A minibinder against a bacterial PH domain-containing protein

The starting design is a helical minibinder of 70 residues, modelled against a bacterial PH domain-containing protein. Its second and third helices and the loop between them make most of the contacts, with some help from the fourth helix. All structures and effects on binding described here are computed predictions, not measurements.

Target sequence: MVSDTRLFRLAGGQSRDPAVEAWLRADSHPLRERARSWFNALRSQGGDVIELLHDGHPTACVGDLPFAYVNLFATHLNVGFYFGAVLPDPSRILSGNGRFMRHVKISLGDTANDAPLHALLAAAYEDVRARHAAQKQTNPE

Starting binder sequence: MTDEERLRRVRRRIRQTAREQGISPESGGFSALHYGDQVDDPADLDFLAAMLARNPRFAPFLAAFEAALR

Predicted complex (target, then binder):
């Protein structure tokens, strides 16, 4: 857990980041409202969730540890998970071949995975909260 | 060059660059491979290029993207 925590660190997150708000309010994409809805679900997982615009898309963190993001492509959106490989995925909706990161693809009009995706958001938040708490307990001065 | 060939060449070059750079958070290789895995339609290549262009840690991957399409 401690060594994995050091793999991804993002500084500069805020409880409400103006750059994230600007991204969420853009209306040039047919999936923008769905992307906004998923990011609002991420930011509401807990009072300790902070956010920033990272690599051009909204990213949710606890402390400096990112756990998820939302981005847009031409005809789909992705919800990405920094530690997706360790999350419970009984519906097998996670995609990706990396060591840690996974994503869920959502195409226009597709709601088939909404319920299991909500479960993944909650699991990702709880995973990063645990990593953050463990870091505080073991962090030397 | 067909759109499918463009996608295949971009993915191959990104993977090769990750091997050359080493896969670590500092080198950007984890994220570059991850974003590359999200592009399964040639129409999304411009979005990938934009993501690679936003952070200097991806400079070798943006160069690989561009070389793949020459």
């Amino acid at each position: 857990m401690v060594s994995d925590t050091r793999l991804f660190r993002l500084a500069g997150g805020q409880s409400r980041d103006p750059a994230v708000e600007a991204w969420l309010r853009a209306d040039s994409h047919p999936l923008r409202e769905r992307a906004r809805s998923w990011f609002n679900a991420l930011r509401s997982q807990g009072g300790d969730v902070i956010e920033l615009l990272h690599d051009g898309h909204p990213t949710a963190c606890v402390g400096d540890l990112p756990f998820a993001y939302v981005n847009l492509f031409a005809t789909h959106l992705n919800v990405g998970f920094y530690f997706g490989a360790v999350l419970p995925d009984p519906s097998r909706i996670l995609s990706g071949n990396g060591r840690f990161m996974r994503h869920v693809k959502i195409s226009l009009g597709d709601t088939a995975n909404d319920a299991p995706l909500h479960a993944l958001l909650a699991a990702a938040y709880e995973d990063v909260r645990a990593r953050h708490a463990a870091q505080k307990q073991t962090n030397p001065e | 060059m067909t759109d499918e060939e463009r996608l295949r060449r971009v993915r191959r070059r990104i993977r090769q660059t990750a091997r050359e750079q080493g896969i670590s958070p500092e080198s950007g290789g984890f994220s570059a491979l991850h974003y590359g895995d999200q592009v399964d339609d040639p129409a999304d290549l411009d979005f990938l290029a934009a993501m690679l262009a936003r952070n200097p840690r991806f400079a070798p991957f943006l160069a690989a993207f561009e070389a793949a399409l020459r």

The binder's second helix lies across the target's strands. From it, His34 hydrogen-bonds to target Tyr69, Tyr35 to target Asp55 and His57, and Gln38 to target Tyr69, Asn71 and Asn78. Binder Val39, Asp44, Phe47 and Met51 gather around Phe73, on a target loop. Salt bridges join binder Asp40 to target Lys105 and binder Arg57 to target Asp55. Each design below mutates the working design, the best one so far, and is compared with it.

Mutating Val39 to Gln gives a large predicted loss. In the loop after the binder's second helix, the valine rests against target Phe73, whereas the mutant cannot be placed on the target with confidence. A compact hydrocarbon probably suits that aromatic ring better than a longer, polar amide. Val39 stays.

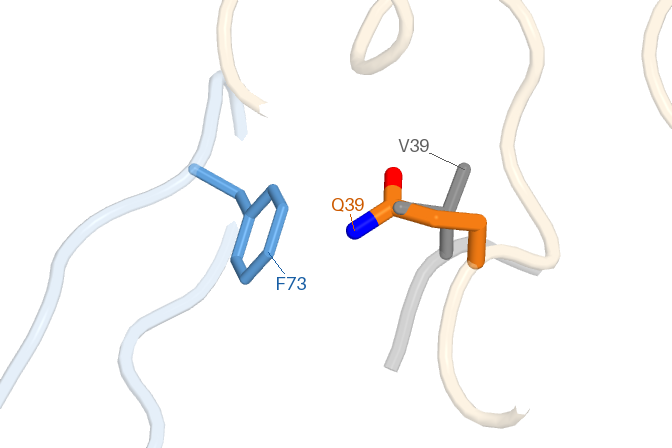
Val39 to Gln, overlaid on the working design's pose near target Phe73, with the old side chain in gray, the new one in orange and target residues in blue. Only one of the repeated predictions is pictured each time, with dashes for its possible hydrogen bonds; a bond that most other predictions lack is treated as absent in the text.

With Ser31 changed to Phe, the design is predicted to bind better. The serine, in the second helix, only grazes target Met101. Phenylalanine reaches target Phe8, His54, Tyr82 and Met101, and the backbone of binder Gln38 gains a hydrogen bond to target His76. The ring appears to fill a largely aromatic, nonpolar patch that serine leaves open. This becomes the working design.

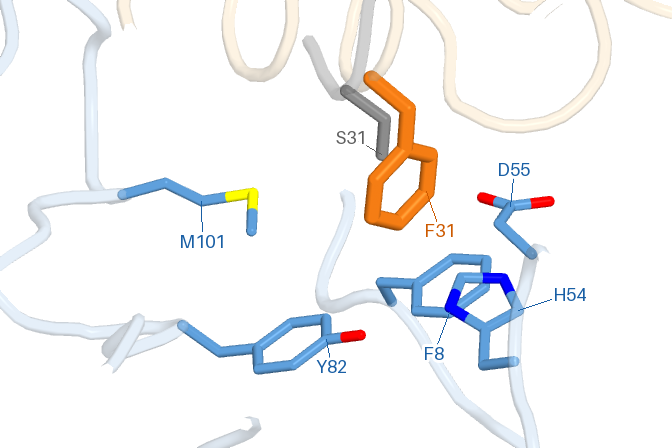
Ser31 to Phe, with target Phe8, His54, Asp55, Tyr82 and Met101.

A design combining Ser24 to Leu with Ala43 to Ile scores far below the working design. Ser24 is a loop residue with no consistent target contact, and Ala43, in the third helix, only brushes target Ala74. The double mutant has no reliable docked structure, so contacts cannot show which substitution matters. Neither is kept.

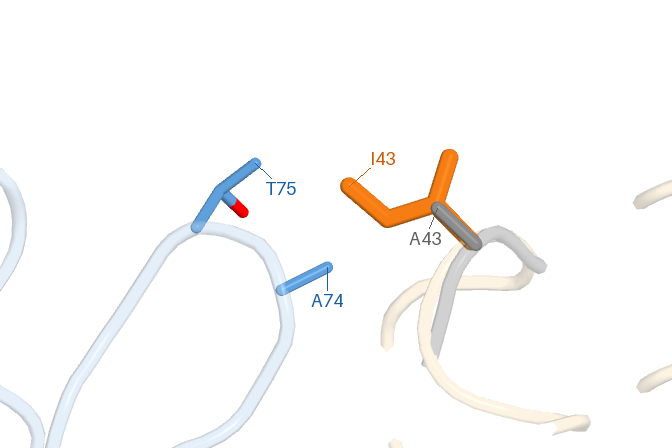
Ala43 to Ile, overlaid on the working design's pose beside target Ala74 and Thr75.

Phe47 to Val leaves predicted binding about the same. From the third helix, phenylalanine touches target Phe73 and Ala74, while the smaller valine reaches only Phe73. Elsewhere, binder Pro25 picks up target Leu7 and binder Phe30 picks up target Phe8, although binder Phe31 leaves target His54. These shifts may offset one another. The working design keeps Phe47.

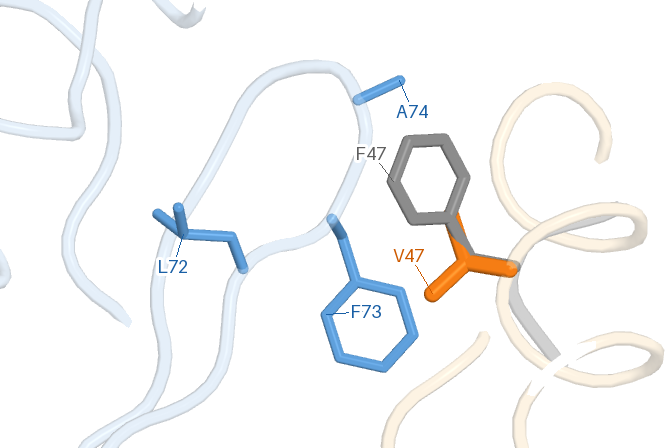
Phe47 to Val, with target Leu72, Phe73 and Ala74.

Replacing Ala43 with Met makes no real difference to the modelled interaction. The flexible side chain lies against target Thr75, in place of alanine's faint contact with Ala74. This position evidently has room for a longer residue, but the contact seems too peripheral to add much, and the mutation is not carried forward.

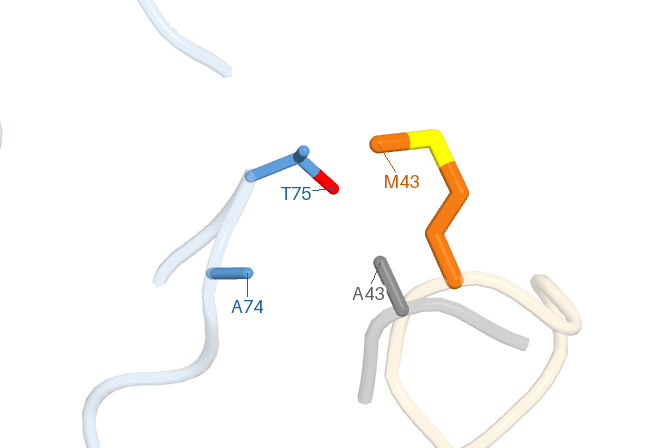
Ala43 to Met, beside target Ala74 and Thr75.

When Asp44 becomes Tyr, the modelled interaction gets much weaker. This third-helix aspartate sits against target Phe73 and hydrogen-bonds to the backbone of target Ala74. With tyrosine, the binder's placement is uncertain. A short carboxylate is well suited to meeting a loop backbone at close range, and a bulky ring probably cannot reproduce that arrangement. Asp44 remains.

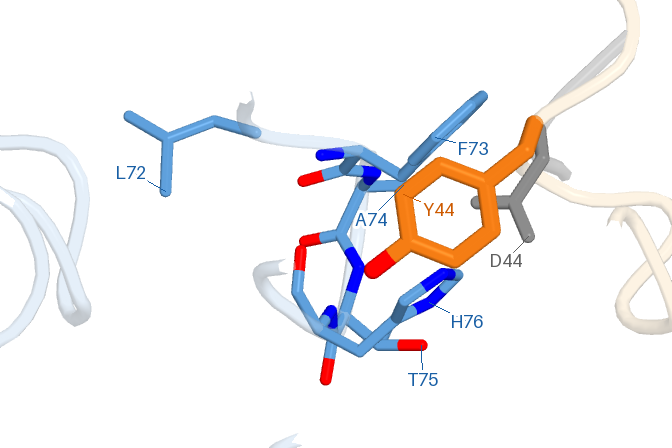
Asp44 to Tyr, overlaid on the working design's pose along target Leu72, Phe73, Ala74, Thr75 and His76.

His34 to Leu brings a predicted loss. Histidine, in the second helix, touches target Met101 and both contacts and hydrogen-bonds to target Tyr69. Leucine keeps only Met101. Binder Gln38 also loses its contact with target Asn78 and its backbone bond to target His76. The imidazole seems to be valued for reaching Tyr69 with a polar ring, and His34 is retained.

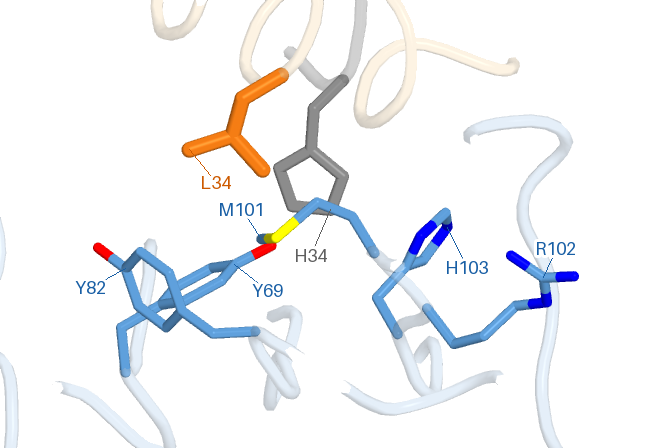
His34 to Leu, with target Tyr69, Tyr82, Met101, Arg102 and His103.

Mutating Asp37 to His together with Asp44 to Asn produces a large predicted loss. In the working design, Asp37 of the second helix lightly touches target Asn97 and His103, while Asp44 bonds to the backbone of target Ala74. No dependable complex emerges for the mutant. Disturbing Asp44 would fit the tyrosine result, but the pair removes two negative charges at once and the effects cannot be separated. Both aspartates stay.

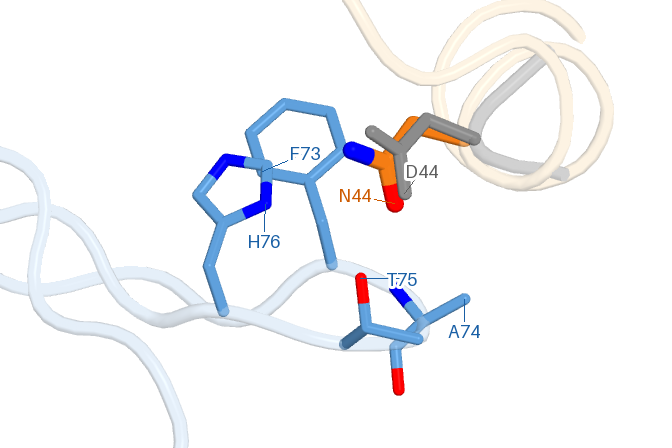
Asp44 to Asn, overlaid on the working design's pose near target Phe73, Ala74, Thr75 and His76.

The design with Met51 changed to Lys scores above the working design. Methionine, in the third helix, leans on target Phe73. Lysine instead lies against target Asp55 and hydrogen-bonds to its backbone and to target His57. A long side chain ending in a positive hydrogen-bond donor plausibly suits this polar, acidic spot, enough to outweigh the Phe73 contact lost both here and at binder Val39. Lys51 joins Phe31 in the working design.

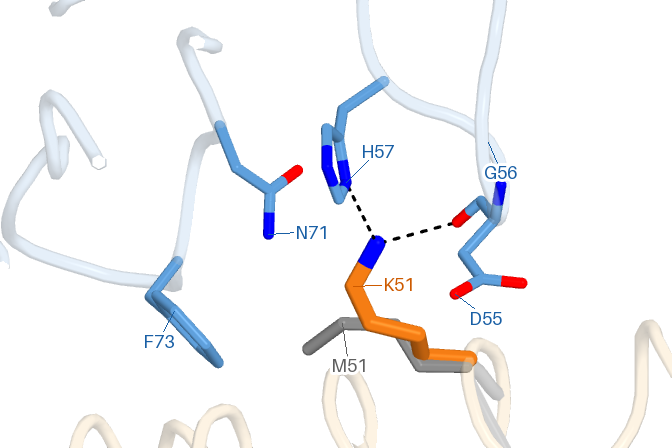
Met51 to Lys, with target Asp55, Gly56, His57, Asn71 and Phe73.

With His34 mutated to Asn, the design is predicted to bind much worse. Like leucine, asparagine holds on to target Met101 but loses the contact and hydrogen bond with target Tyr69, and a new bond from binder Lys51 to target Asn71 does not compensate. Polarity alone is apparently insufficient, which suggests that histidine's reach and ring shape matter too. His34 stays.

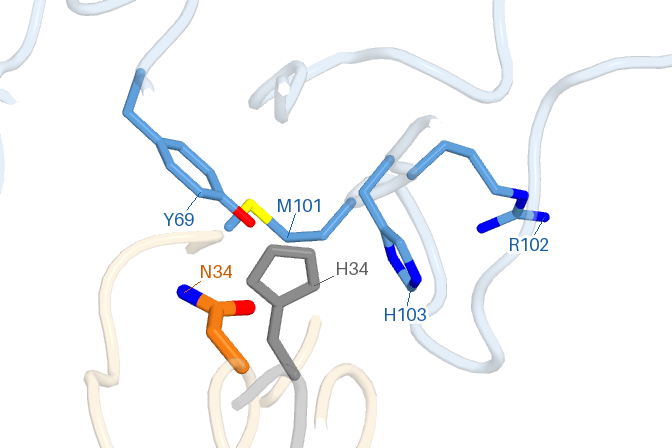
His34 to Asn, with target Tyr69, Met101, Arg102 and His103.

Arg11 to Lys and Asp41 to His, made together, yield a predicted gain. Position 11, in the first helix, has no lasting target contact with either side chain. In the binder loop, His41 just reaches target Thr75, where aspartate had no stable partner, and binder Val39 regains target Phe73. The loop may be better seated, but these modest changes do not establish which mutation helps. Both are carried forward.

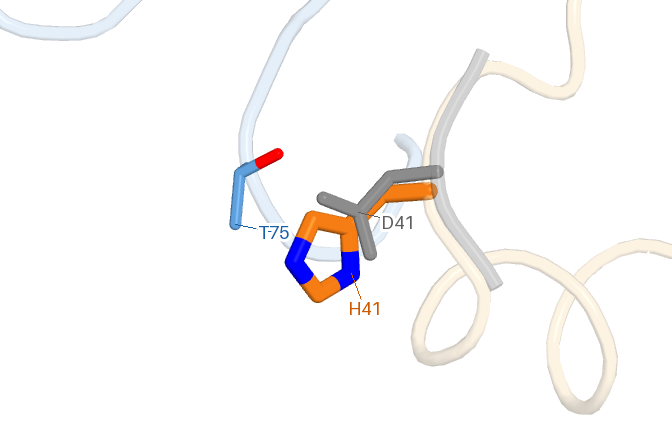
Asp41 to His, beside target Thr75.

Changing Phe30 to Leu makes the modelled interaction stronger. Both side chains touch target Met101 from the second helix, so the contacts do not explain the gain. Leucine's good helix-forming tendency, or an easier fit beside binder Phe31, might contribute. Leu30 enters the working design.

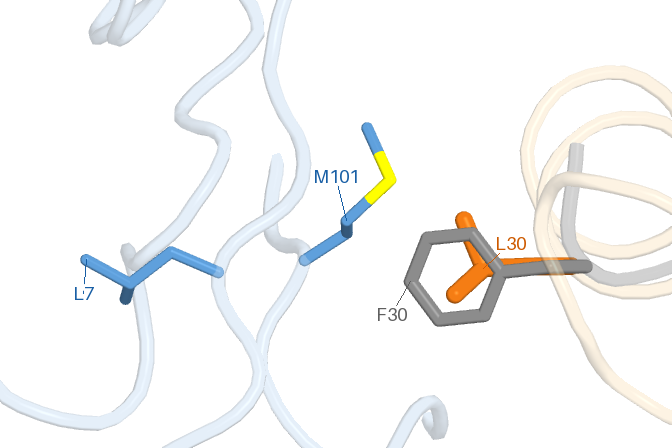
Phe30 to Leu, with target Leu7 and Met101.

Gln38 to Glu scores below the working design. At this stage the second-helix glutamine hydrogen-bonds to target Tyr69, touches target Phe73, Asn78 and His103, and bonds through its backbone to target His76. Glutamate keeps all of this and adds a bond to Asn78 and packing against Tyr69, while binder Asp37 gains a bond to the backbone of target Asn97. However, binder His34 loses its packing against Tyr69, binder Asp40 leaves His76, and binder Phe47 leaves target His29. Those losses, perhaps with the cost of enclosing a charge, seem to outweigh the additions. Gln38 is kept.

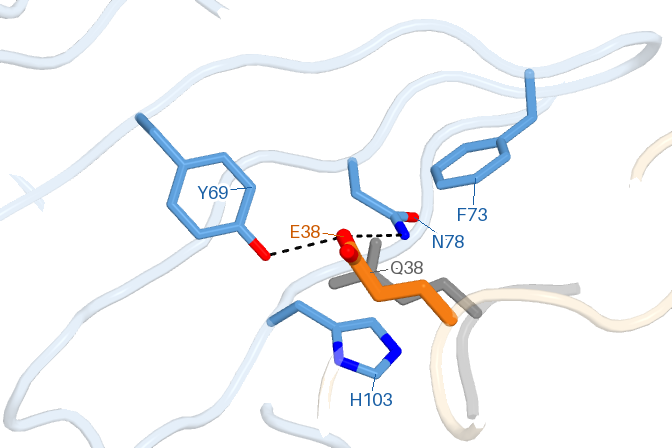
Gln38 to Glu, with target Tyr69, Phe73, Asn78 and His103.

For Gln38 to Phe, the predicted loss is large. Glutamine fits among target Tyr69, Phe73, Asn78 and His103, but the phenylalanine design finds no trustworthy binding position. Despite the aromatic neighbours, the ring may be too bulky here, and it cannot supply the side-chain hydrogen bond to Tyr69. The mutation is dropped.

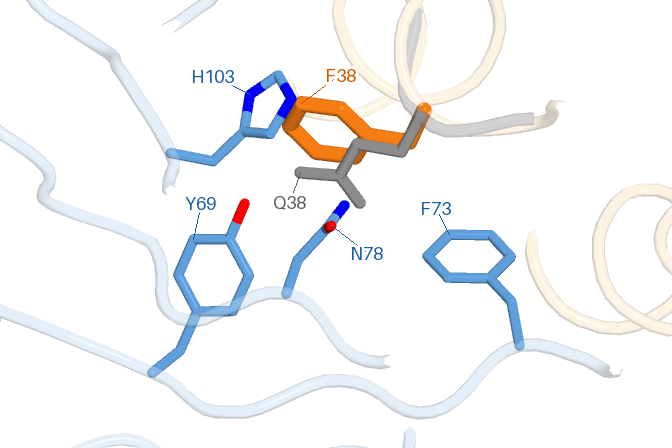
Gln38 to Phe, overlaid on the working design's pose among target Tyr69, Phe73, Asn78 and His103.

Shortening Gln38 to Asn weakens the modelled interaction. Asparagine keeps glutamine's contacts and adds hydrogen bonds to target Asn78 and His103, and binder Asp37 again bonds to the backbone of target Asn97. As with glutamate, though, binder Asp40 loses target His76 and binder Phe47 loses target His29. Since asparagine is neutral, charge cannot explain both results. Both may gain local bonds at the expense of the wider fit. Gln38 remains.

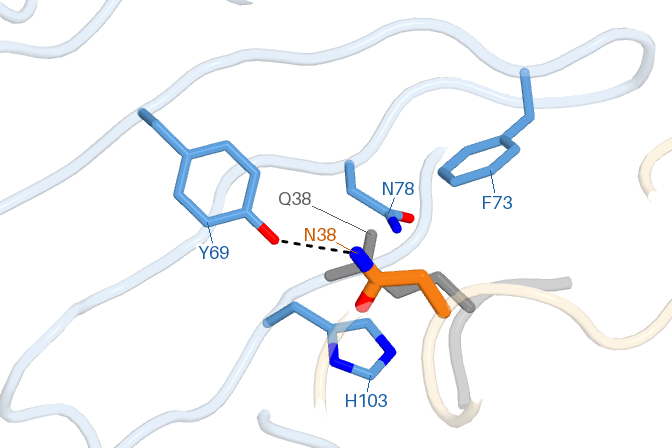
Gln38 to Asn, with target Tyr69, Phe73, Asn78 and His103.

The Phe47 to Leu design is predicted to bind worse. The phenylalanine now spans target His29, Leu72, Phe73 and Ala74. Leucine touches only Phe73, and binder Val39 loses its own contact with that ring. Valine was tolerated here earlier, but in a design where Phe47 reached less of the target and other contacts appeared elsewhere. The ring's value therefore seems to depend on its surroundings. Phe47 stays.

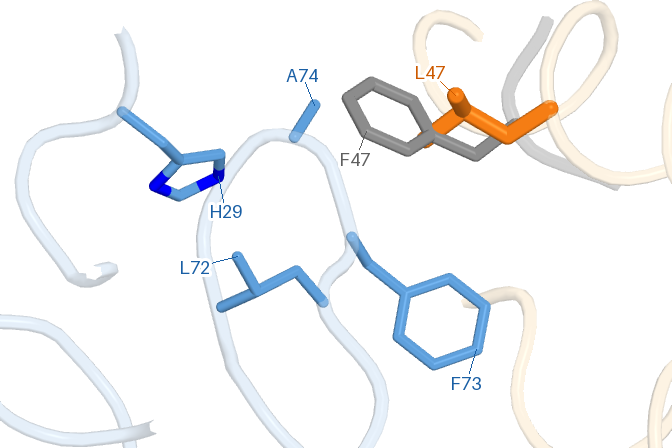
Phe47 to Leu, with target His29, Leu72, Phe73 and Ala74.

The best design overall carries Arg11 to Lys, Phe30 to Leu, Ser31 to Phe, Asp41 to His and Met51 to Lys. It is predicted to bind much better than the starting design, and its interface is modelled with confidence.

Final binder sequence: MTDEERLRRVKRRIRQTAREQGISPESGGLFALHYGDQVDHPADLDFLAAKLARNPRFAPFLAAFEAALR

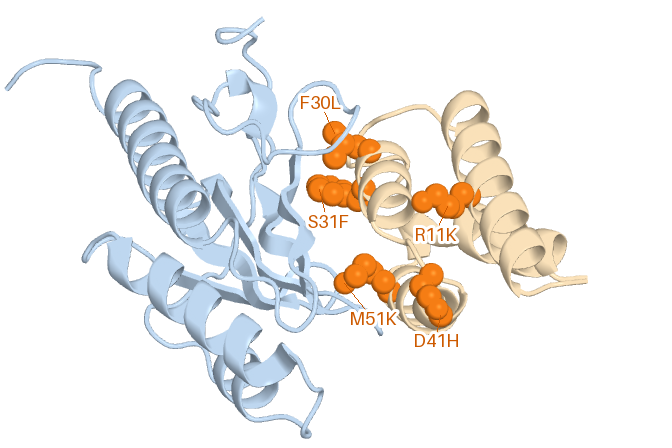
The whole final complex, with the target in pale blue, the binder in pale orange and the side chains that differ from the start as orange spheres.

Against this target, the predictions favor an aromatic ring at binder position 31 for the patch of target Phe8, His54, Tyr82 and Met101, with leucine beside it at 30. Target Tyr69 is best served by histidine at binder position 34 and glutamine at 38. Around target Phe73, they favor a compact nonpolar valine at 39, aspartate at 44 to meet the loop backbone and, in the final setting, phenylalanine at 47. Lysine at 51 suits target Asp55 and His57. Binder Tyr35 and Arg57 also engage Asp55, and binder Asp40 pairs with target Lys105, though none of these was varied. Lys11 and His41 are supported only as a pair.

The predictions argue against bulky rings at binder positions 38 and 44, a polar amide at 39, and replacements at 34 that give up target Tyr69. They also caution against chasing extra hydrogen bonds at 38 when neighbouring contacts are lost in exchange.